# Mutating a minibinder, one side chain or a few at a time

The target is a polymerase/histidinol phosphatase N-terminal domain-containing protein from a Chloroflexota bacterium.

Target sequence: MLKADLHVHTCYSADCGTPLDKIVARCLQIGINCIAIADHNSIAGALKLKEIAPFNVIVAEEIMTPIGELMGLFLTQEIPRGLSAQETITRIKSQGGLVNIPHPFGHSFR

Starting binder: QSESELSRYPEAVDFAERLAKLMGAESVSIELVEEVEEDGDEEIVRVRVTLRVRDKNGRLRIVRFFVRIRRFRDENGNVIASILSVEDDENAQ

Folding the sequences together gives this model.
């Protein structure tokens, strides 16, 4: 059975203090066997957790742009914050990543 | 009919194929099983994914799940959100 969570933050995000070993232990306890680690503007936590977790880890990043956050899934290279949404999408796709938009941009796309 | 409708959701296919690669699956099959449009600006789609994966002992396992996409569009048809999630396939046997 695949049980996944595609929006996990770690202590590599400023708004989260959860150490990687606690994430692994909690996932094992509740039976989650696939996670996407999408720290804000960083893939370092995802890369480290992928090394240590006994389950599937999708390397991801939640990336701040002027119009909101975008998520890149299946990344191999970190994308800096503050680029336009279009450049951020281009950088996700150019490394073979997949774009996810988990927080809807409002009708006010400018 | 299902094949033509699935082509409208390349994100679901891409996600399933990439997850299959990550898991080292020997095969992936993808089937559109649900498509619901609410008020014309939100679509909810489920595809069933079936993977054939070898476990740590080399035994073949069948892994089944849904990929759900909630897609939102503005009045011009531009996608403004695309939310992917994985759901348990409680109807799988």
């Amino acid at each position: 059975m695949l049980k996944a969570d595609l929006h996990v933050h770690t202590c590599y995000s400023a708004d989260c203090g959860t150490p990687l070993d606690k994430i692994v232990a909690r996932c094992l306890q509740i039976g989650i066997n696939c996670i996407a680690i999408a720290d804000h503007n960083s893939i370092a936590g995802a890369l480290k957790l992928k090394e240590i977790a006994p389950f599937n880890v999708i390397v991801a990043e939640e990336i701040m742009t002027p119009i909101g956050e975008l998520m890149g899934l299946f990344l191999t290279q970190e994308i800096p914050r503050g680029l336009s949404a279009q450049e951020t999408i281009t950088r996700i796709k150019s490394q073979g990543g997949l774009v996810n938009i988990p927080h809807p941009f409002g009708h006010s796309f400018r | 009919q299902s094949e033509s409708e699935l082509s409208r959701y390349p994100e679901a296919v891409d996600f399933a194929e990439r997850l299959a690669k990550l898991m080292g699956a020997e095969s992936v099959s993808i089937e559109l099983v649900e498509e619901v449009e609410e008020d014309g600006d939100e679509e909810i789609v489920r595809v069933r994914v079936t993977l054939r994966v070898r476990d740590k002992n080399g035994r073949l396992r069948i892994v089944r799940f849904f990929v759900r996409i909630r897609r939102f569009r503005d009045e011009n048809g531009n996608v403004i959100a695309s939310i992917l999630s994985v759901e348990d396939d409680e109807n799988a046997q």

Every structure and every effect on binding here is a computer prediction, not a measurement.

## Mutant 1

The form of the binder with R to I at position 18 and I to Y at position 83 is predicted to grip the target less tightly than the starting sequence, which remains the working design. In helix 2, R18 lies against target F74 and hydrogen-bonds to the backbone of target G96. Isoleucine touches target F74 and L98, but its side chain cannot form that bond. In strand 4, Y83 meets target I101 as well as P102. The missing bond is a plausible cost, though either mutation could be responsible.

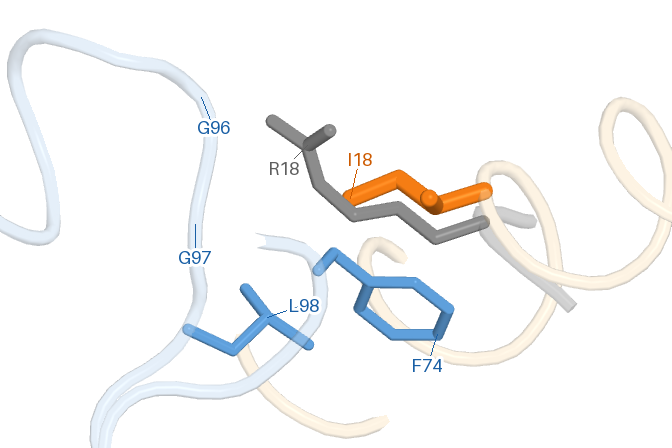
R to I at position 18 near target F74, G96 and L98, with the old side chain gray, the new one orange and target residues blue. Only one of the repeated predictions is pictured each time, with dashes for its possible hydrogen bonds; a bond that most other predictions lack is treated as absent in the text.

## Mutant 2

The binder with E to Q at position 11, L to A at position 22 and E to R at position 75 is expected to underperform the working design. In helix 2, position 11 loses a faint contact with target L98. L22 grazes a patch including target N56, I58 and F74, of which alanine reaches only F74. Loop position 75 stays free, and the binder repositions. Shrinking residue 22 may hurt, but its effect is not isolated.

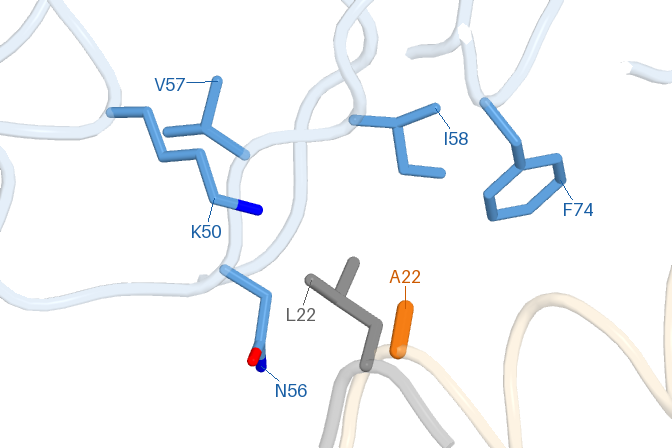
L to A at position 22, beside target N56, I58 and F74.

## Mutant 3

Should the binder carry L to M at position 19, its predicted affinity falls. Methionine in helix 2 settles against target L2 and F74, which leucine only brushes. However, the binder moves, parting its F15 from target I58 and its A81 from target P104. The local gain may not repay the wider rearrangement.

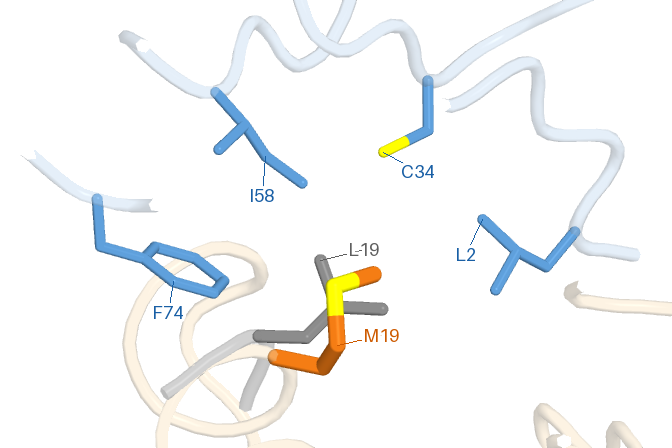
L to M at position 19, among target L2, C34, I58 and F74.

## Mutant 4

Provided E to K at position 75 is present, the binder's modelled hold stays about the same. Neither side chain engages the target consistently from this loop, which probably explains why reversing the charge matters little.

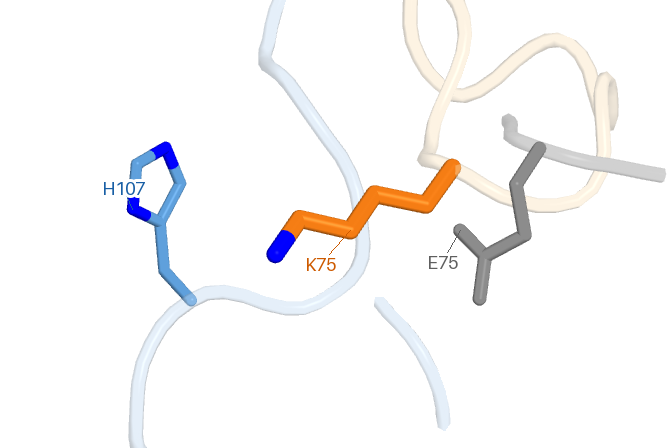
E to K at position 75, with target H107.

## Mutant 5

The form with D to P at position 88 is predicted to grip about as tightly. Both residues rest against target M1 from strand 4. The binder shifts, trading backbone pairing with target F105 and I101 for other hydrogen bonds to target I101 and N100. The strand seems to have more than one workable arrangement. The working design is still the starting sequence.

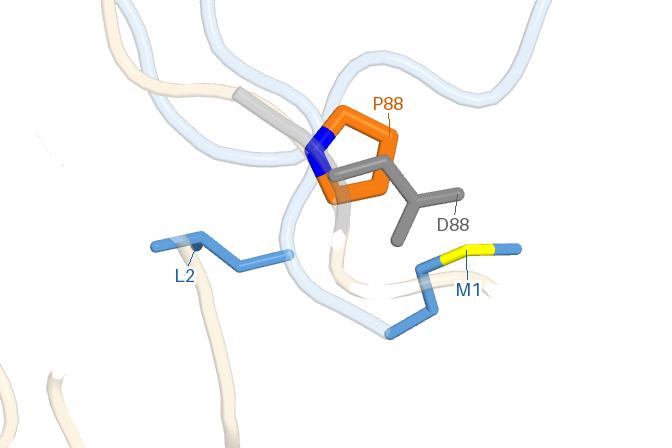
D to P at position 88, beside target M1 and L2.

## Mutant 6

The binder with L to M at position 19, I to M at position 80 and A to V at position 81 is computed to outbind the working design. Strand 4 realigns. Residue 80 gives up its backbone bond to target F105 and lays its flexible, nonpolar side chain against target I89, I101 and F109. Residue 81 leaves target P104 and replaces binder S82 as the backbone partner of target I101.

Meanwhile, binder M19 meets target L2, and binder N78 hydrogen-bonds to target Q86. Since M19 alone is unfavorable, the strand mutations probably drive the gain or make M19 useful. All three are carried forward.

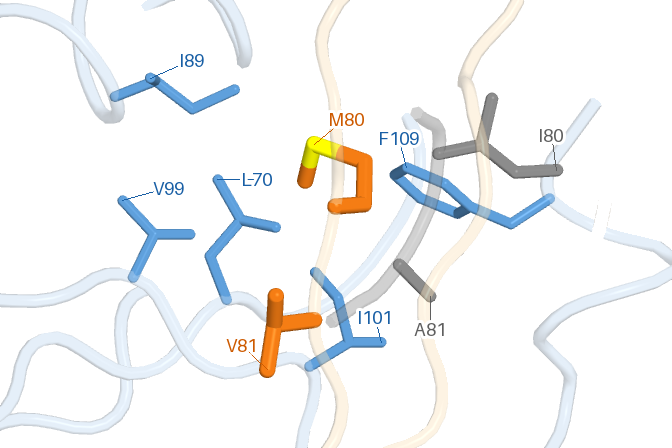
I to M at position 80 and A to V at position 81 near target I89, V99, I101 and F109, with the old binder overlaid on the new placement.

## Mutant 7

Should the binder carry L to V at position 22 and E to K at position 75, its computed affinity holds roughly steady. Valine keeps leucine's contacts with target N56 and I58 and adds F74. Lysine loses the contact that E75 now makes with target R110, as might be expected of like charges. Neither mutation is kept.

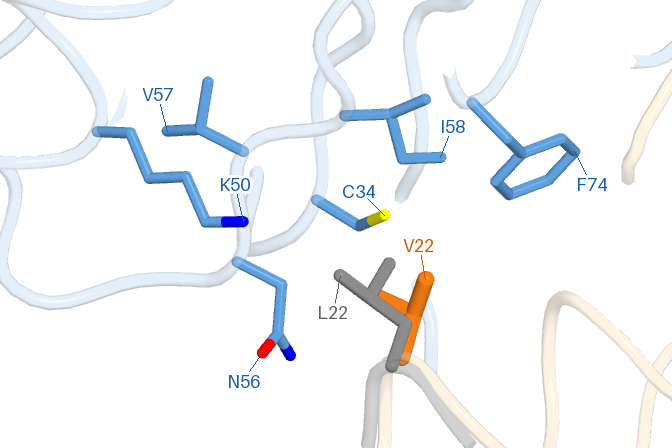
L to V at position 22, facing target N56, I58 and F74.

## Mutant 8

With D to L at position 14 present, the binder's hold is predicted to tighten. Both residues sit against target L98 from helix 2, but leucine offers that nonpolar side chain a hydrocarbon partner in place of a charge, the likely source of the gain. Binder E11 also closes on target L98, and M19 reaches target C34 and F74. L14 joins the working design.

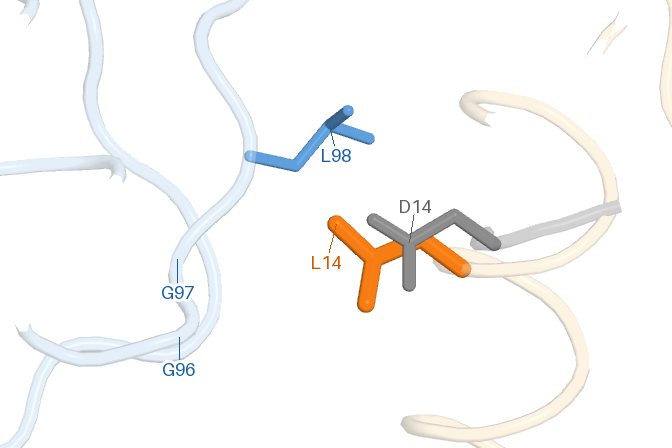
D to L at position 14, next to target G96, G97 and L98.

## Mutant 9

The form with L to V at position 22 and D to P at position 88 is expected to grip about as tightly as the working design. V22 again adds target F74. Proline stays against target M1 but loses the hydrogen bond that D88 now makes to the backbone of target L2, suggesting that this bond is dispensable. The pair is set aside.

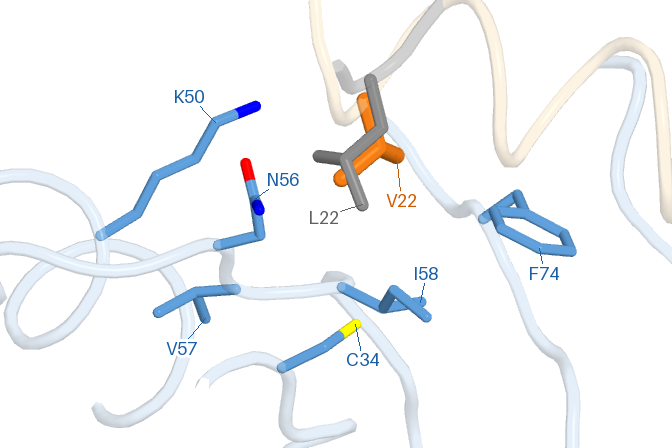
L to V at position 22, with target C34, N56, I58 and F74.

## Mutant 10

The binder with M to L at position 19 and V to L at position 81 is predicted to underperform the working design. Methionine fits against target L2, C34 and F74, whereas the branched leucine only skims them. Residue 81 keeps its backbone pairing with target I101. The contacts suggest that methionine suits the realigned binder, although extra bulk at 81 could also be to blame.

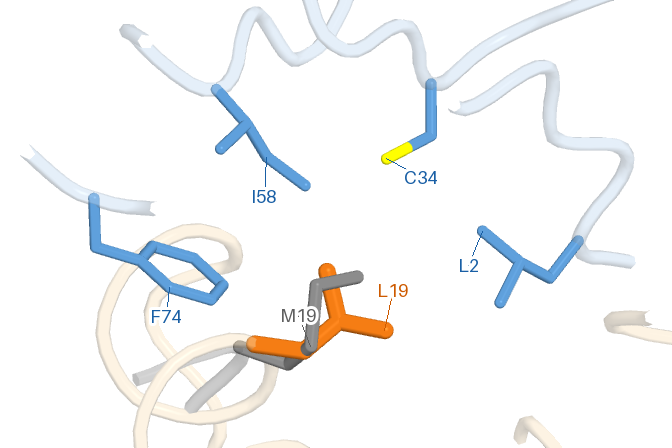
M to L at position 19, among target L2, C34, I58 and F74.

## Mutant 11

Should the binder carry E to V at position 42, its modelled affinity is essentially unchanged. This strand 2 position forms no lasting contact with either residue, so the added nonpolar surface apparently finds no partner on the target. E42 stays.

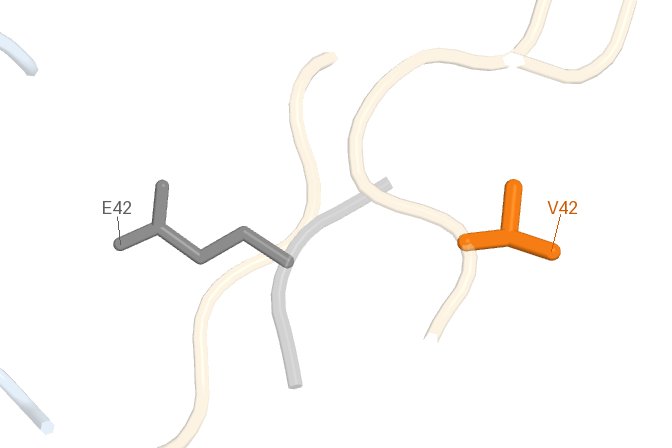
E to V at position 42, with the old binder overlaid on the new placement and no target residue near enough to draw.

## Mutant 12

Provided S to E at position 4 is present, the predicted hold remains much the same. Neither residue engages the target from helix 1, so the new charge probably has little to act on. S4 stays.

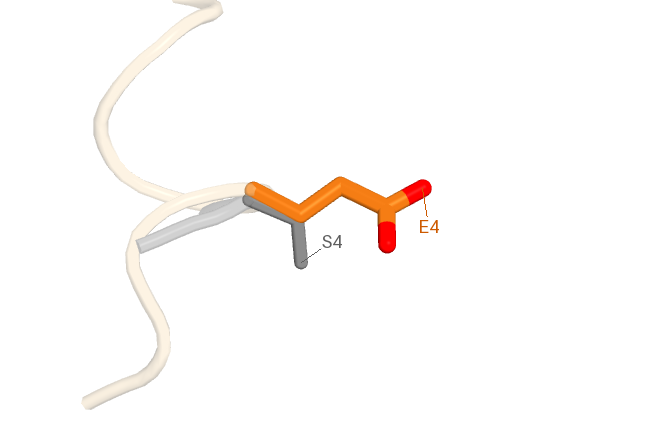
S to E at position 4, with no target residue close enough to show.

## Mutant 13

The form with E to I at position 11 and F to M at position 15 is predicted to grip far less tightly. E11 rests on target L98, while isoleucine only grazes target L98 and V99. F15 spans target L6, F74 and L98, and methionine lets go of L6. Binder M19 also loses target C34 and F74, and N78 loses its bond to target Q86. The rigid aromatic ring may seat the whole helix, but the two mutations are not tested separately.

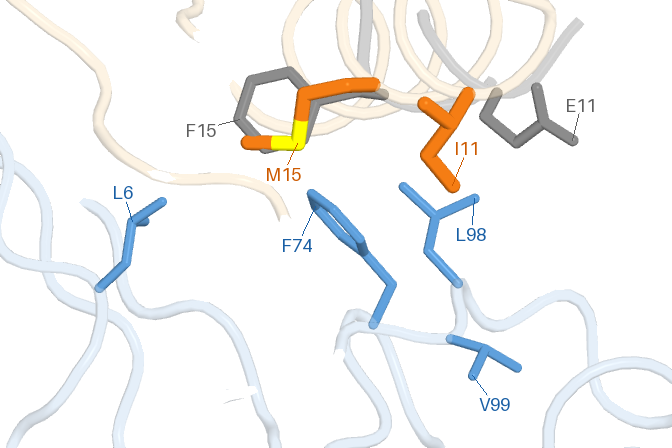
F to M at position 15 and E to I at position 11, near target L6, F74, L98 and V99.

## Mutant 14

The binder with L to V at position 22 alone is computed to roughly match the working design. Valine adds target F74 to N56 and I58, and binder V81 gains target L98. In exchange, binder M19 loses target C34 and binder V86 loses target A4. The trade appears even, and L22 stays.

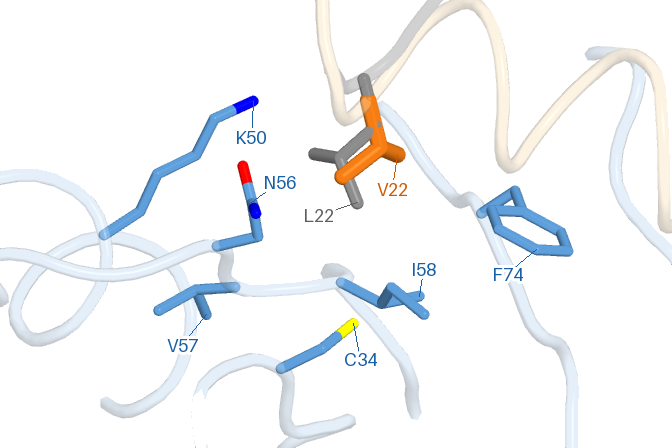
L to V at position 22, alongside target C34, N56, I58 and F74.

## Mutant 15

Should the binder carry L to V at position 22 and S to H at position 82, its affinity is expected to rise. V22 makes its familiar contacts. In strand 4, histidine preserves serine's hydrogen bond to the backbone of target I101 and also leans on target P102 and P104, whose proline rings make good partners for an aromatic side chain. Because V22 alone is neutral, H82 probably supplies the gain. Both are carried forward.

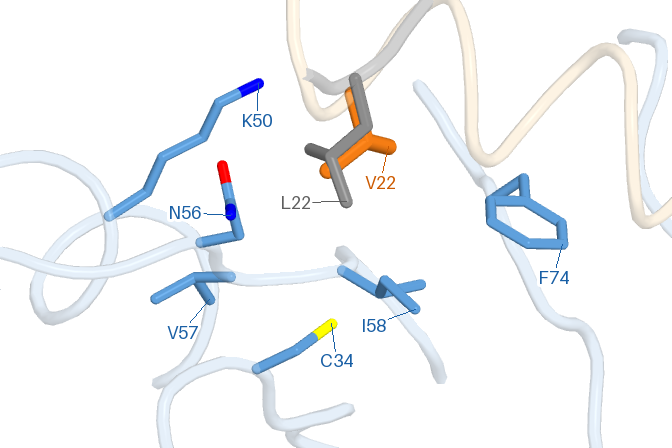
L to V at position 22, near target N56, I58 and F74.

## Mutant 16

With N to S at position 57 and D to P at position 88 present, the modelled hold stays about level. Loop position 57 has no stable partner on the target before or after. P88 again keeps target M1 while giving up the bond to target L2. Neither mutation is adopted.

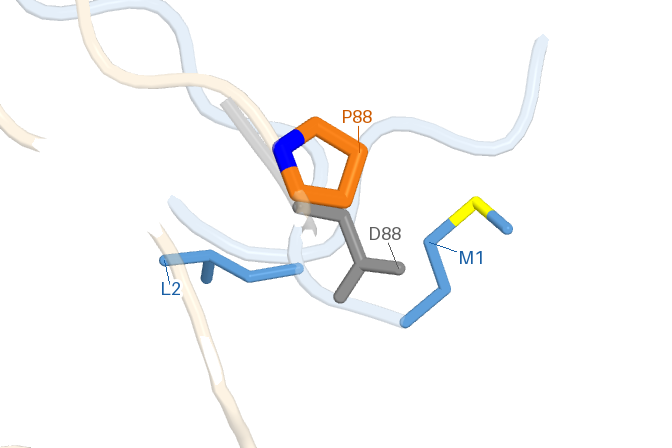
D to P at position 88, next to target M1 and L2.

## The resulting design

The best design is mutant 15, predicted to bind far better than the start. It carries D to L at position 14, L to M at 19, L to V at 22, I to M at 80, A to V at 81 and S to H at 82.

Final binder: QSESELSRYPEAVLFAERMAKVMGAESVSIELVEEVEEDGDEEIVRVRVTLRVRDKNGRLRIVRFFVRIRRFRDENGNVMVHILSVEDDENAQ

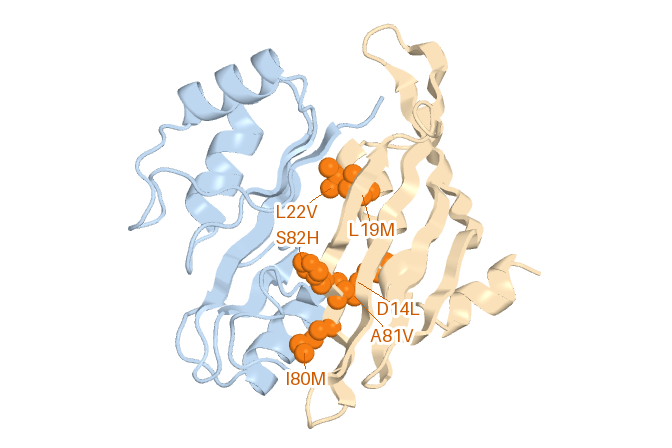
The final complex, with the target pale blue, the binder pale orange and side chains that differ from the start as orange spheres.

## What this target wants

The predictions favor a largely nonpolar face on binder helix 2: leucine at 14 against target L98, phenylalanine at 15 across target L6, F74 and L98, and leucine or valine at 22 by target I58. Methionine at 19 fits against target L2, C34 and F74, but is favored only alongside the mutations at 80 and 81. Arginine at 18 adds a hydrogen bond to the backbone of target G96.

On strand 4, they favor methionine at 80 against target V99 and I101, valine at 81 pairing with the backbone of those same residues, and histidine at 82 beside target P102 and P104. The substitutions at 4, 42, 57 and 88, and lysine at 75, make little predicted difference.

The predictions argue against replacing binder F15 or R18, shrinking residue 22 to alanine, or restoring L19 once the strand has realigned. Each of these cautions comes from a mutant with several mutations, so the accompanying ones, particularly at 11, 81 and 83, may share the blame.